The target is a bacterial polymerase nucleotidyl transferase domain-containing protein.

Target sequence: MDRQTLLERLKAEAPALRRRYGVKSLAVFGSMARGDEREDSDVDILVTFEGKATFDDFMGLKLDLEDLFGRRVDLLTPKCLRPAMEAKIHKEAILVP

Starting minibinder sequence: MTEKEKLLILLKQLESAALDQKQKDIYEAQLTPDPKRTAREATDTFVEIHNILQKVEKAILAM

The predicted pose of the binder on its target:
């Protein structure tokens, strides 16, 4: 699945994923956002939940995204990010409306 | 409260702790000599824990 198709599918599915898992925001970052991905590259996703992230919502979202893309998804929350990493992601991230 | 209900509460607490630990491990990985590899290893461990906890949940629900 190429970059454009991946982003279009994510955009199309985002409303359902937000409702099912209580997602406030989704963004793509890393090689997929920069456009330098390899065919086997992981998809890096930053998620914010409406409330406290639960185990079930986090894992359900990760697995649904992996099924949607047919490849590994690295799903992160803001709690995972030191300031330097957060700044790097902020510069390159593609927000999913 | 039944034993089944008590075990499900403990399982949810363990799941919450596992997610918190994964997030901390990813945060700390950024200070290691190989942040991507260290973060990948922490994520792999978390996924394995998730798979085990799903089996535990299934066993509890079958009680």
């Amino acid at each position: 699945m190429d970059r454009q198709t991946l982003l279009e599918r994510l955009k199309a599915e985002a409303p359902a994923l937000r409702r099912r898992y209580g997602v406030k925001s989704l963004a793509v970052f890393g090689s997929m956002a920069r456009g330098d991905e390899r065919e086997d590259s992981d998809v890096d996703i930053l998620v914010t939940f409406e409330g406290k992230a639960t185990f079930d919502d986090f894992m359900g979202l990760k697995l649904d995204l992996e099924d949607l893309f047919g490849r590994r998804v690295d799903l992160l929350t803001p709690k995972c990010l030191r300031p330097a990493m957060e700044a790097k992601i902020h510069k390159e991230a593609i927000l999913v409306p | 409260m039944t034993e089944k209900e008590k075990l499900l509460i403990l399982l949810k607490q363990l799941e919450s702790a596992a997610l918190d630990q994964k997030q901390k491990d990813i945060y700390e990985a950024q200070l290691t000599p190989d942040p991507k590899r260290t973060a990948r290893e922490a994520t792999d461990t978390f996924v394995e824990i998730h798979n085990i906890l799903q089996k535990v949940e299934k066993a509890i629900l079958a009680m």

Nothing here is measured by experiment: structures and binding effects alike are computed predictions.

What happens when Q30W puts a tryptophan in the binder's first helix? The variant is expected to be a weaker binder than the parent, meaning the best design so far, and is set aside. Q30 hydrogen bonds to the backbone of target C80 and R82 while resting against R82 and M85. Tryptophan keeps the packing but loses the hydrogen bonds, which suggests that bulk cannot replace a well-placed amide.

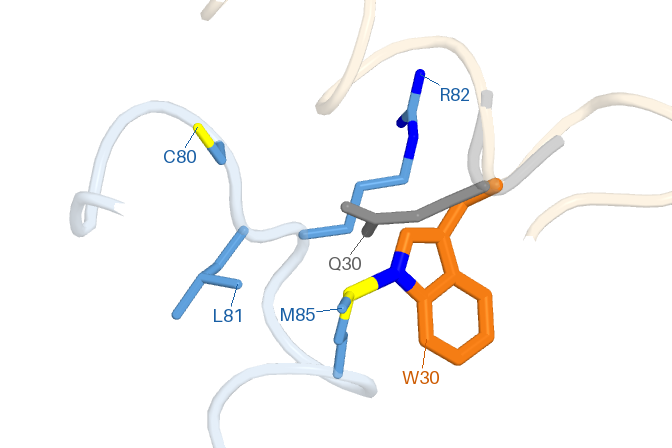
Q30W is shown with the old side chain in gray, the new one in orange, and target C80, L81, R82 and M85 in blue. The close-ups each come from a single predicted structure, whose polar contacts are dashed; the description keeps to bonds found in a majority of the models.

How does Q54M, in the binder's second helix, fare? It is expected to be a weaker binder, so the parent stays. The glutamine only grazes target F55 and D56, whereas methionine settles against the F55 ring. That looks like a reasonable nonpolar pairing, and the contacts do not explain the loss.

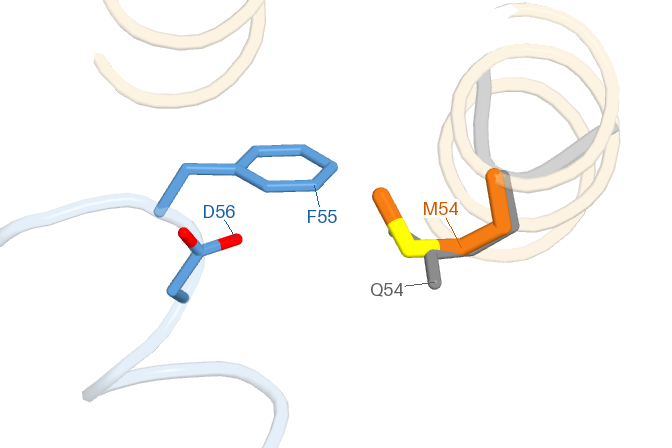
Q54M is shown beside target F55 and D56.

What does K12H do in the binder's first helix? This step is expected to give a much weaker binder and is dropped. K12 forms a salt bridge with target D56, while the histidine variant cannot be placed reliably on the target. Histidine is shorter and mostly uncharged at neutral pH, so leaving D56 without a positive partner is a likely cause.

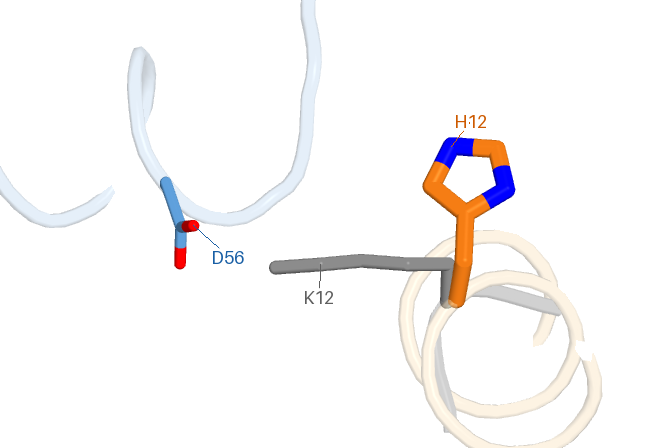
K12H is shown with target D56.

What if L31G removes a side chain from the same helix? A weaker binder is expected, and leucine stays. L31 lies against target R82, which glycine can hardly reach. The lost packing may account for the result, and glycine's flexibility may also loosen the helix.

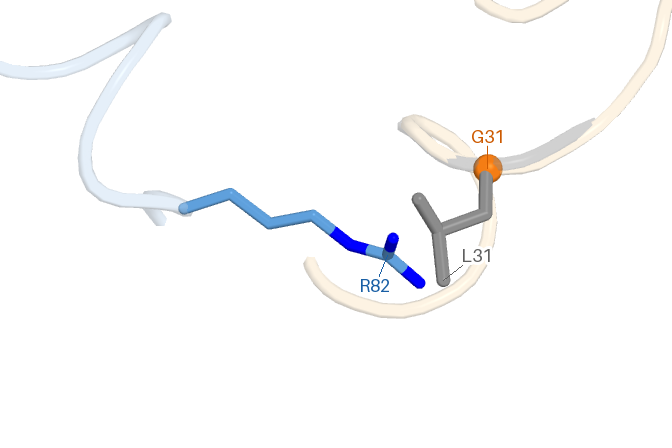
L31G appears next to target R82.

What comes of trimming one carbon from the binder's first helix with I26V? The variant is expected to be a stronger binder and becomes the parent. Isoleucine and valine both sit against target C80, so the contacts offer no clear reason for the gain. They do show that the smaller branched side chain is long enough to reach its partner.

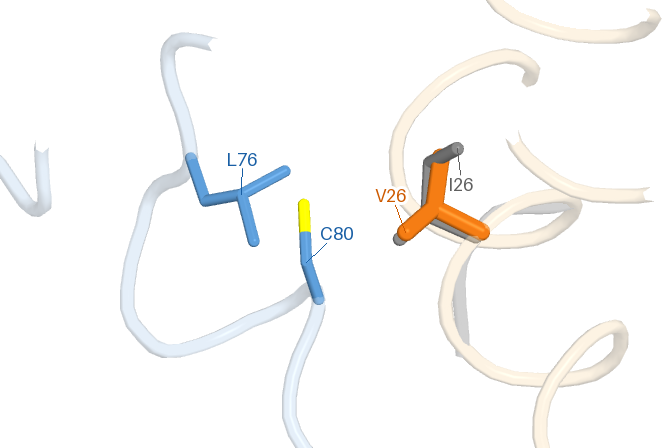
I26V is shown with target L76 and C80.

Does it matter which positive residue the first helix carries, as in K22R? The variant is expected to be about as strong a binder as the parent, which keeps its lysine. Both side chains hydrogen bond to the backbone of target L75, and arginine adds packing with target F58 and a salt bridge to D74. The cost of ordering a long, charged side chain and stripping away its water may offset these additions.

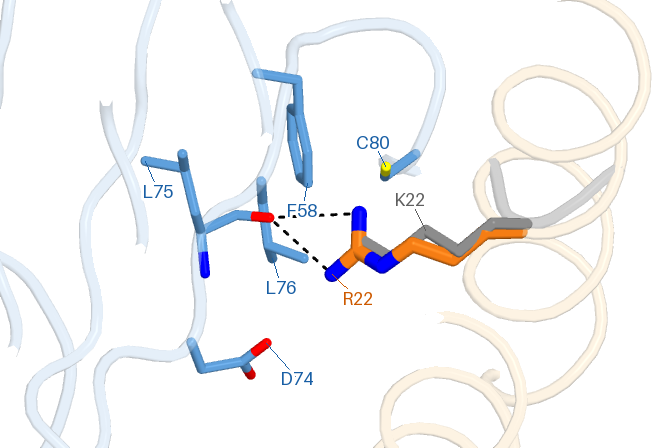
K22R is shown among target F58, D74, L75, L76 and C80.

And what of L14A, also in the binder's first helix? An equally good binder is expected, more or less, and the change is not carried forward. Neither leucine nor alanine makes lasting contact with the target here. Both suit a helix, so the interface probably has little to respond to.

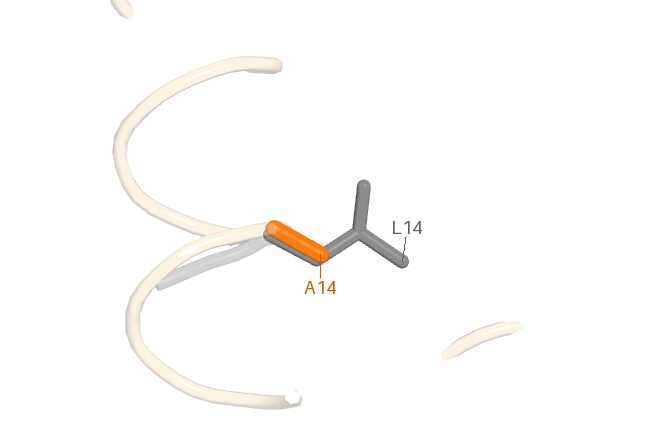
L14A is shown with no target residue close enough to be drawn.

How does the binder's second helix take R40Y? The result is expected to be a much weaker binder, and arginine stays. R40 forms a salt bridge with target D42 and lies along target R72, despite their shared positive charge. The tyrosine variant has no dependable modelled placement. A rigid, neutral ring presumably cannot supply the reach and charge that suit the area around D42.

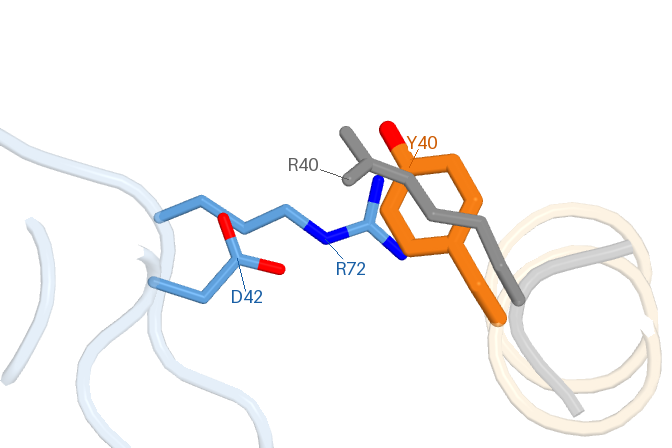
R40Y is laid onto the earlier design's pose, with target D42 and R72 drawn.

What follows when Q30D puts a short acid in the first helix? This is expected to be a much weaker binder, so the parent stands. Q30 reaches the backbone of target C80 and R82, but with aspartate the arrangement of the complex becomes uncertain. Aspartate is shorter, and its charged side chain cannot donate a hydrogen bond. Together with Q30W, this points to a need for glutamine's length and amide group.

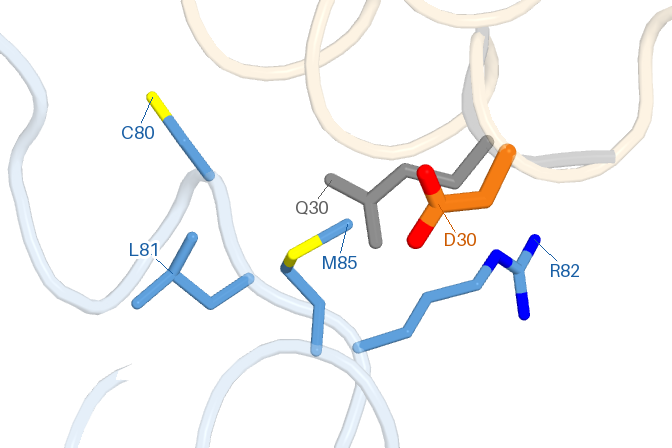
Q30D is shown with target C80, L81, R82 and M85.

How does the same exchange play out earlier in that helix, as Q23D? It is expected to yield a weaker binder and is not kept. Aspartate still touches target K79 and C80 but loses glutamine's hydrogen bond to T77, probably for lack of reach.

The neighbors shift too. Binder D20 gains a salt bridge with target K79, binder K22 trades its hydrogen bond to target L75 for contact with F58, and binder L19 leaves target F55. The cost may be spread across this rearrangement.

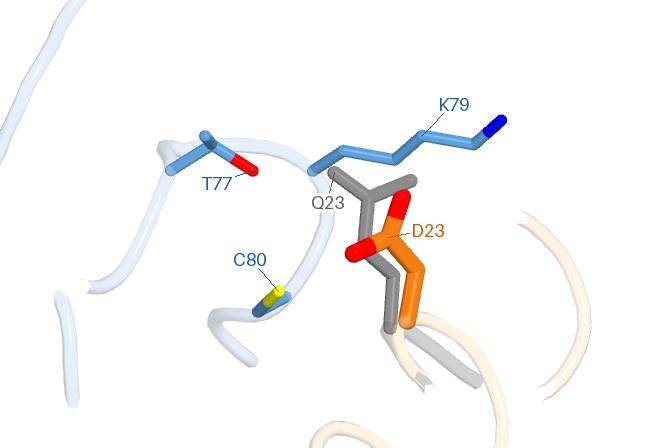
Q23D appears beside target T77, K79 and C80.

What happens when K22W replaces a charge in the first helix with a large ring? The variant is expected to be a stronger binder, and W22 joins V26 in the parent. Lysine's hydrogen bond to the backbone of target L75 gives way to packing against target F58, L76 and C80, while binder L53 loses touch with target F55. Since arginine also reaches F58 without benefit, the gain plausibly comes from covering this nonpolar patch more broadly with an uncharged surface.

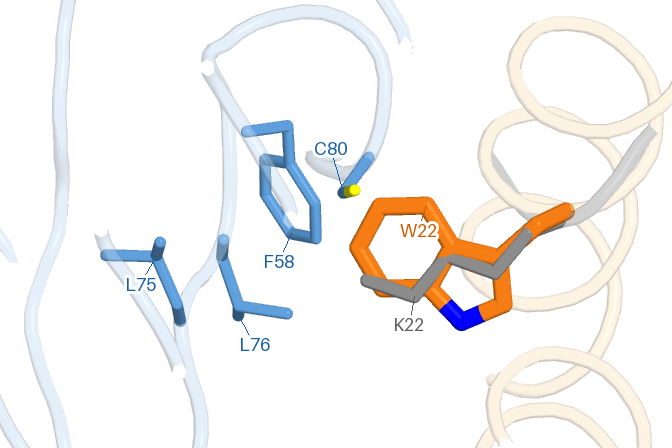
K22W is shown among target F58, L75, L76 and C80.

What does one added hydroxyl do, with F46Y in the binder's second helix? A much weaker binder is expected, and phenylalanine stays. F46 nestles among target F55, F58 and M59, whereas tyrosine retains only F55. Its hydroxyl is probably hard to accommodate in such an oily site.

Elsewhere, binder A18, V47 and H50 pick up contacts with target F55, M59 and D56, respectively. Binder E15 leaves target F55, and binder K12 loses its salt bridge to target D56, suggesting that the disturbance reaches both helices.

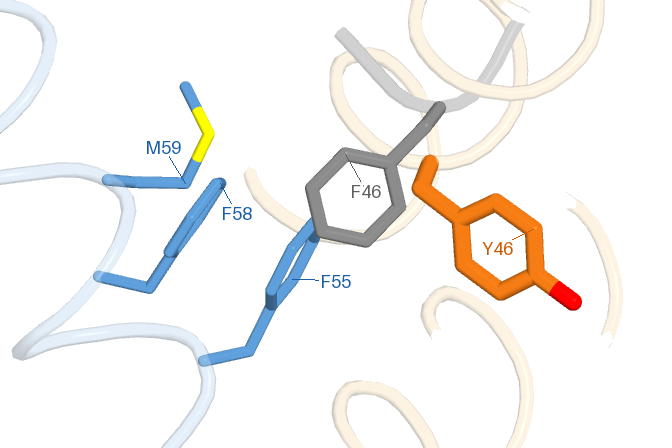
F46Y is shown with target F55, F58 and M59.

Where does E15I, exchanging an acid for a nonpolar residue in the first helix, leave the design? It is expected to be a much weaker binder and is discarded. E15 leans on target F55 while sitting near the like charge of target D56. Isoleucine keeps the F55 contact and removes that repulsion, and binder V47 gains contact with target M59. However, the salt bridge from binder K12 to target D56 disappears with nothing to replace it, which may outweigh the rest.

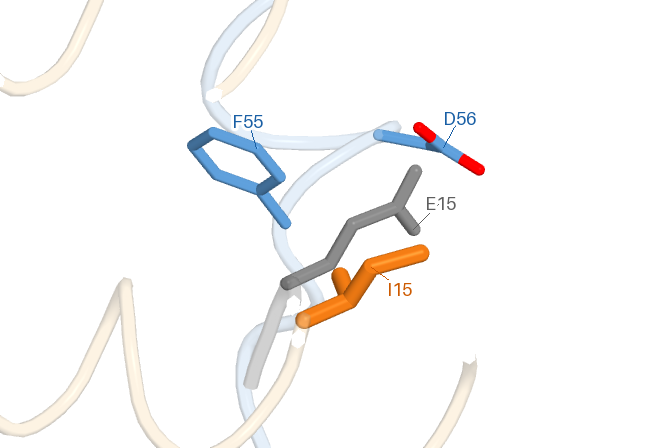
E15I appears next to target F55 and D56.

What is the effect of enlarging a first-helix side chain with V26W? The variant is expected to be a binder of similar strength, so valine remains. Valine touches only target C80, while tryptophan also reaches L76 and M85. At the same time, binder Q30 loses its hydrogen bonds to the backbone of target C80 and R82. The extra packing and the lost bonds may roughly cancel.

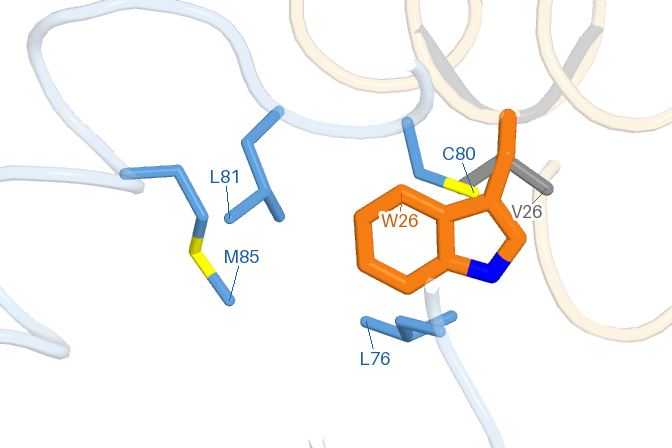
V26W is shown among target L76, C80, L81 and M85.

How does Q54M behave now that the parent carries V26 and W22? This time it is expected to be neither a stronger nor a weaker binder, and the parent is unchanged. Glutamine only brushes target D56, whereas methionine meets target F55, and its second-helix neighbor L53 regains F55 as well. In neither background does the added contact bring a predicted benefit, and the differing outcomes show that a change depends on its parent.

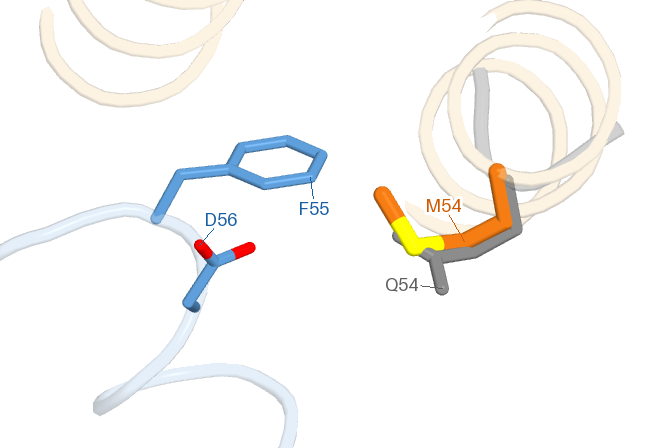
Q54M is shown with target F55 and D56.

What if R40E reverses a charge in the second helix? This step is expected to produce a much weaker binder and is dropped. In this parent's model, R40 lies against target R72, though its salt bridge to D42 is not seen. Glutamate loses the R72 contact and puts a negative charge near target D42, while binder L53 regains target F55. Repulsion probably contributes, but the result with neutral tyrosine suggests that losing arginine is costly in itself.

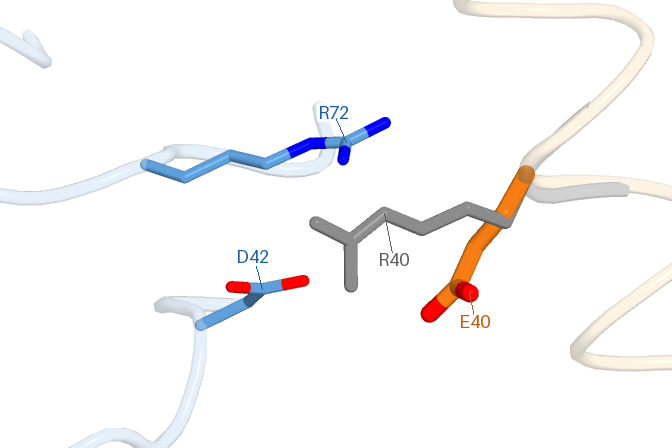
R40E appears with target D42 and R72.

How does a glutamate fare in the first helix, as L31E? A comparable binder is expected, and leucine is retained. Glutamate rests against target R82 as leucine does, without forming a salt bridge. Set beside L31G, this suggests that the position needs a side chain long enough to meet R82, but not necessarily a nonpolar one.

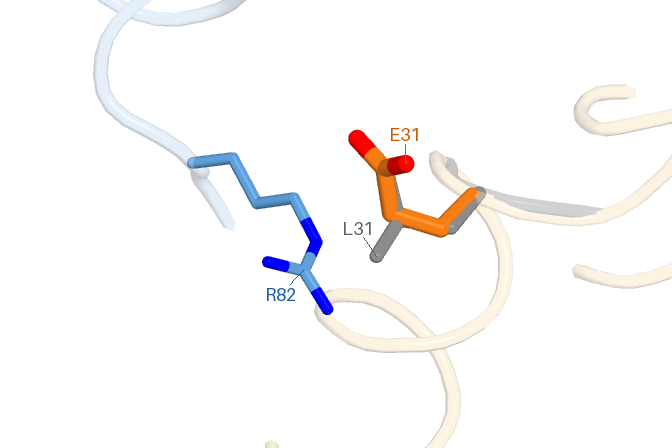
L31E is shown beside target R82.

What does reversing a first-helix charge with E15K do? The variant is expected to be a stronger binder and becomes the parent. Lysine keeps the contact with target F55 and, where glutamate faces a like charge, lies against target D56 and forms a salt bridge. Binder K12 gives up its own bridge to that residue, binder A18 and L53 gain contact with target F55, and binder E57 comes near the like charge of target D56.

E15I also removes the acid and loses the K12 bridge, but only lysine supplies a replacement. That probably explains their opposite outcomes.

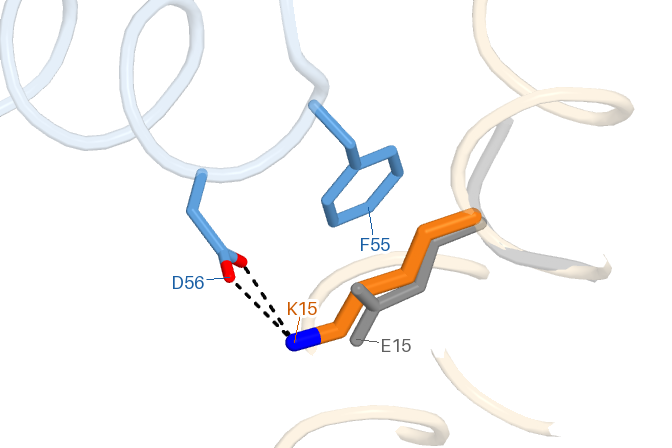
E15K is shown with target F55 and D56.

The best design overall carries E15K, K22W and I26V. It is expected to be a much stronger binder than the starting design, and its interface is predicted with confidence.

Final sequence: MTEKEKLLILLKQLKSAALDQWQKDVYEAQLTPDPKRTAREATDTFVEIHNILQKVEKAILAM

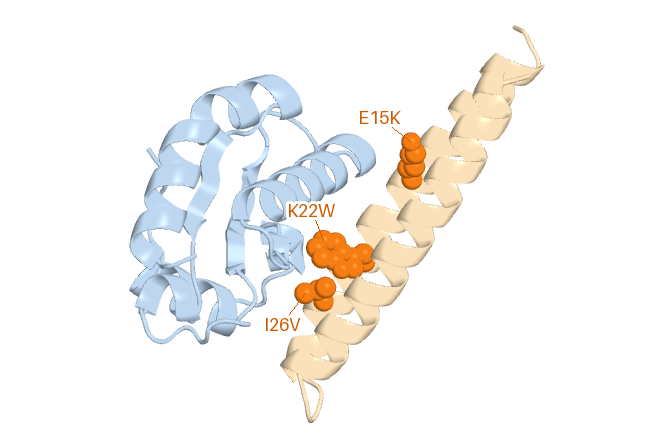
The whole final complex is shown with the target in pale blue, the binder in pale orange, and the side chains that differ from the start as orange spheres.

So what does this target want from a binder? The predictions favor close, largely nonpolar packing around target F55, F58 and M59, supplied by binder L19, F46 and H50 with support from A18 and L53. They favor a broad aromatic ring at binder position 22, spanning target F58, L76 and C80, and a compact valine suffices at position 26. Target D56 appears to need a positive partner, best supplied among these variants by lysine at binder position 15.

Around that core, the predictions favor glutamines at binder positions 23 and 30, for hydrogen bonds to target T77 and to the backbone of C80 and R82. They also favor arginine at binder position 40, near target D42 and R72, and a side chain at binder position 31 that reaches target R82. Binder Y27 and E28 engage target R82 too, and binder D44 pairs with target R72, although no step tests them.

The predictions argue against a hydroxyl on binder F46, short acids in place of Q23 or Q30, tryptophan at position 30, glycine at 31, tyrosine or glutamate at 40, and changes that leave target D56 unpaired. Added contacts alone, as at binder position 54, do not ensure stronger predicted binding.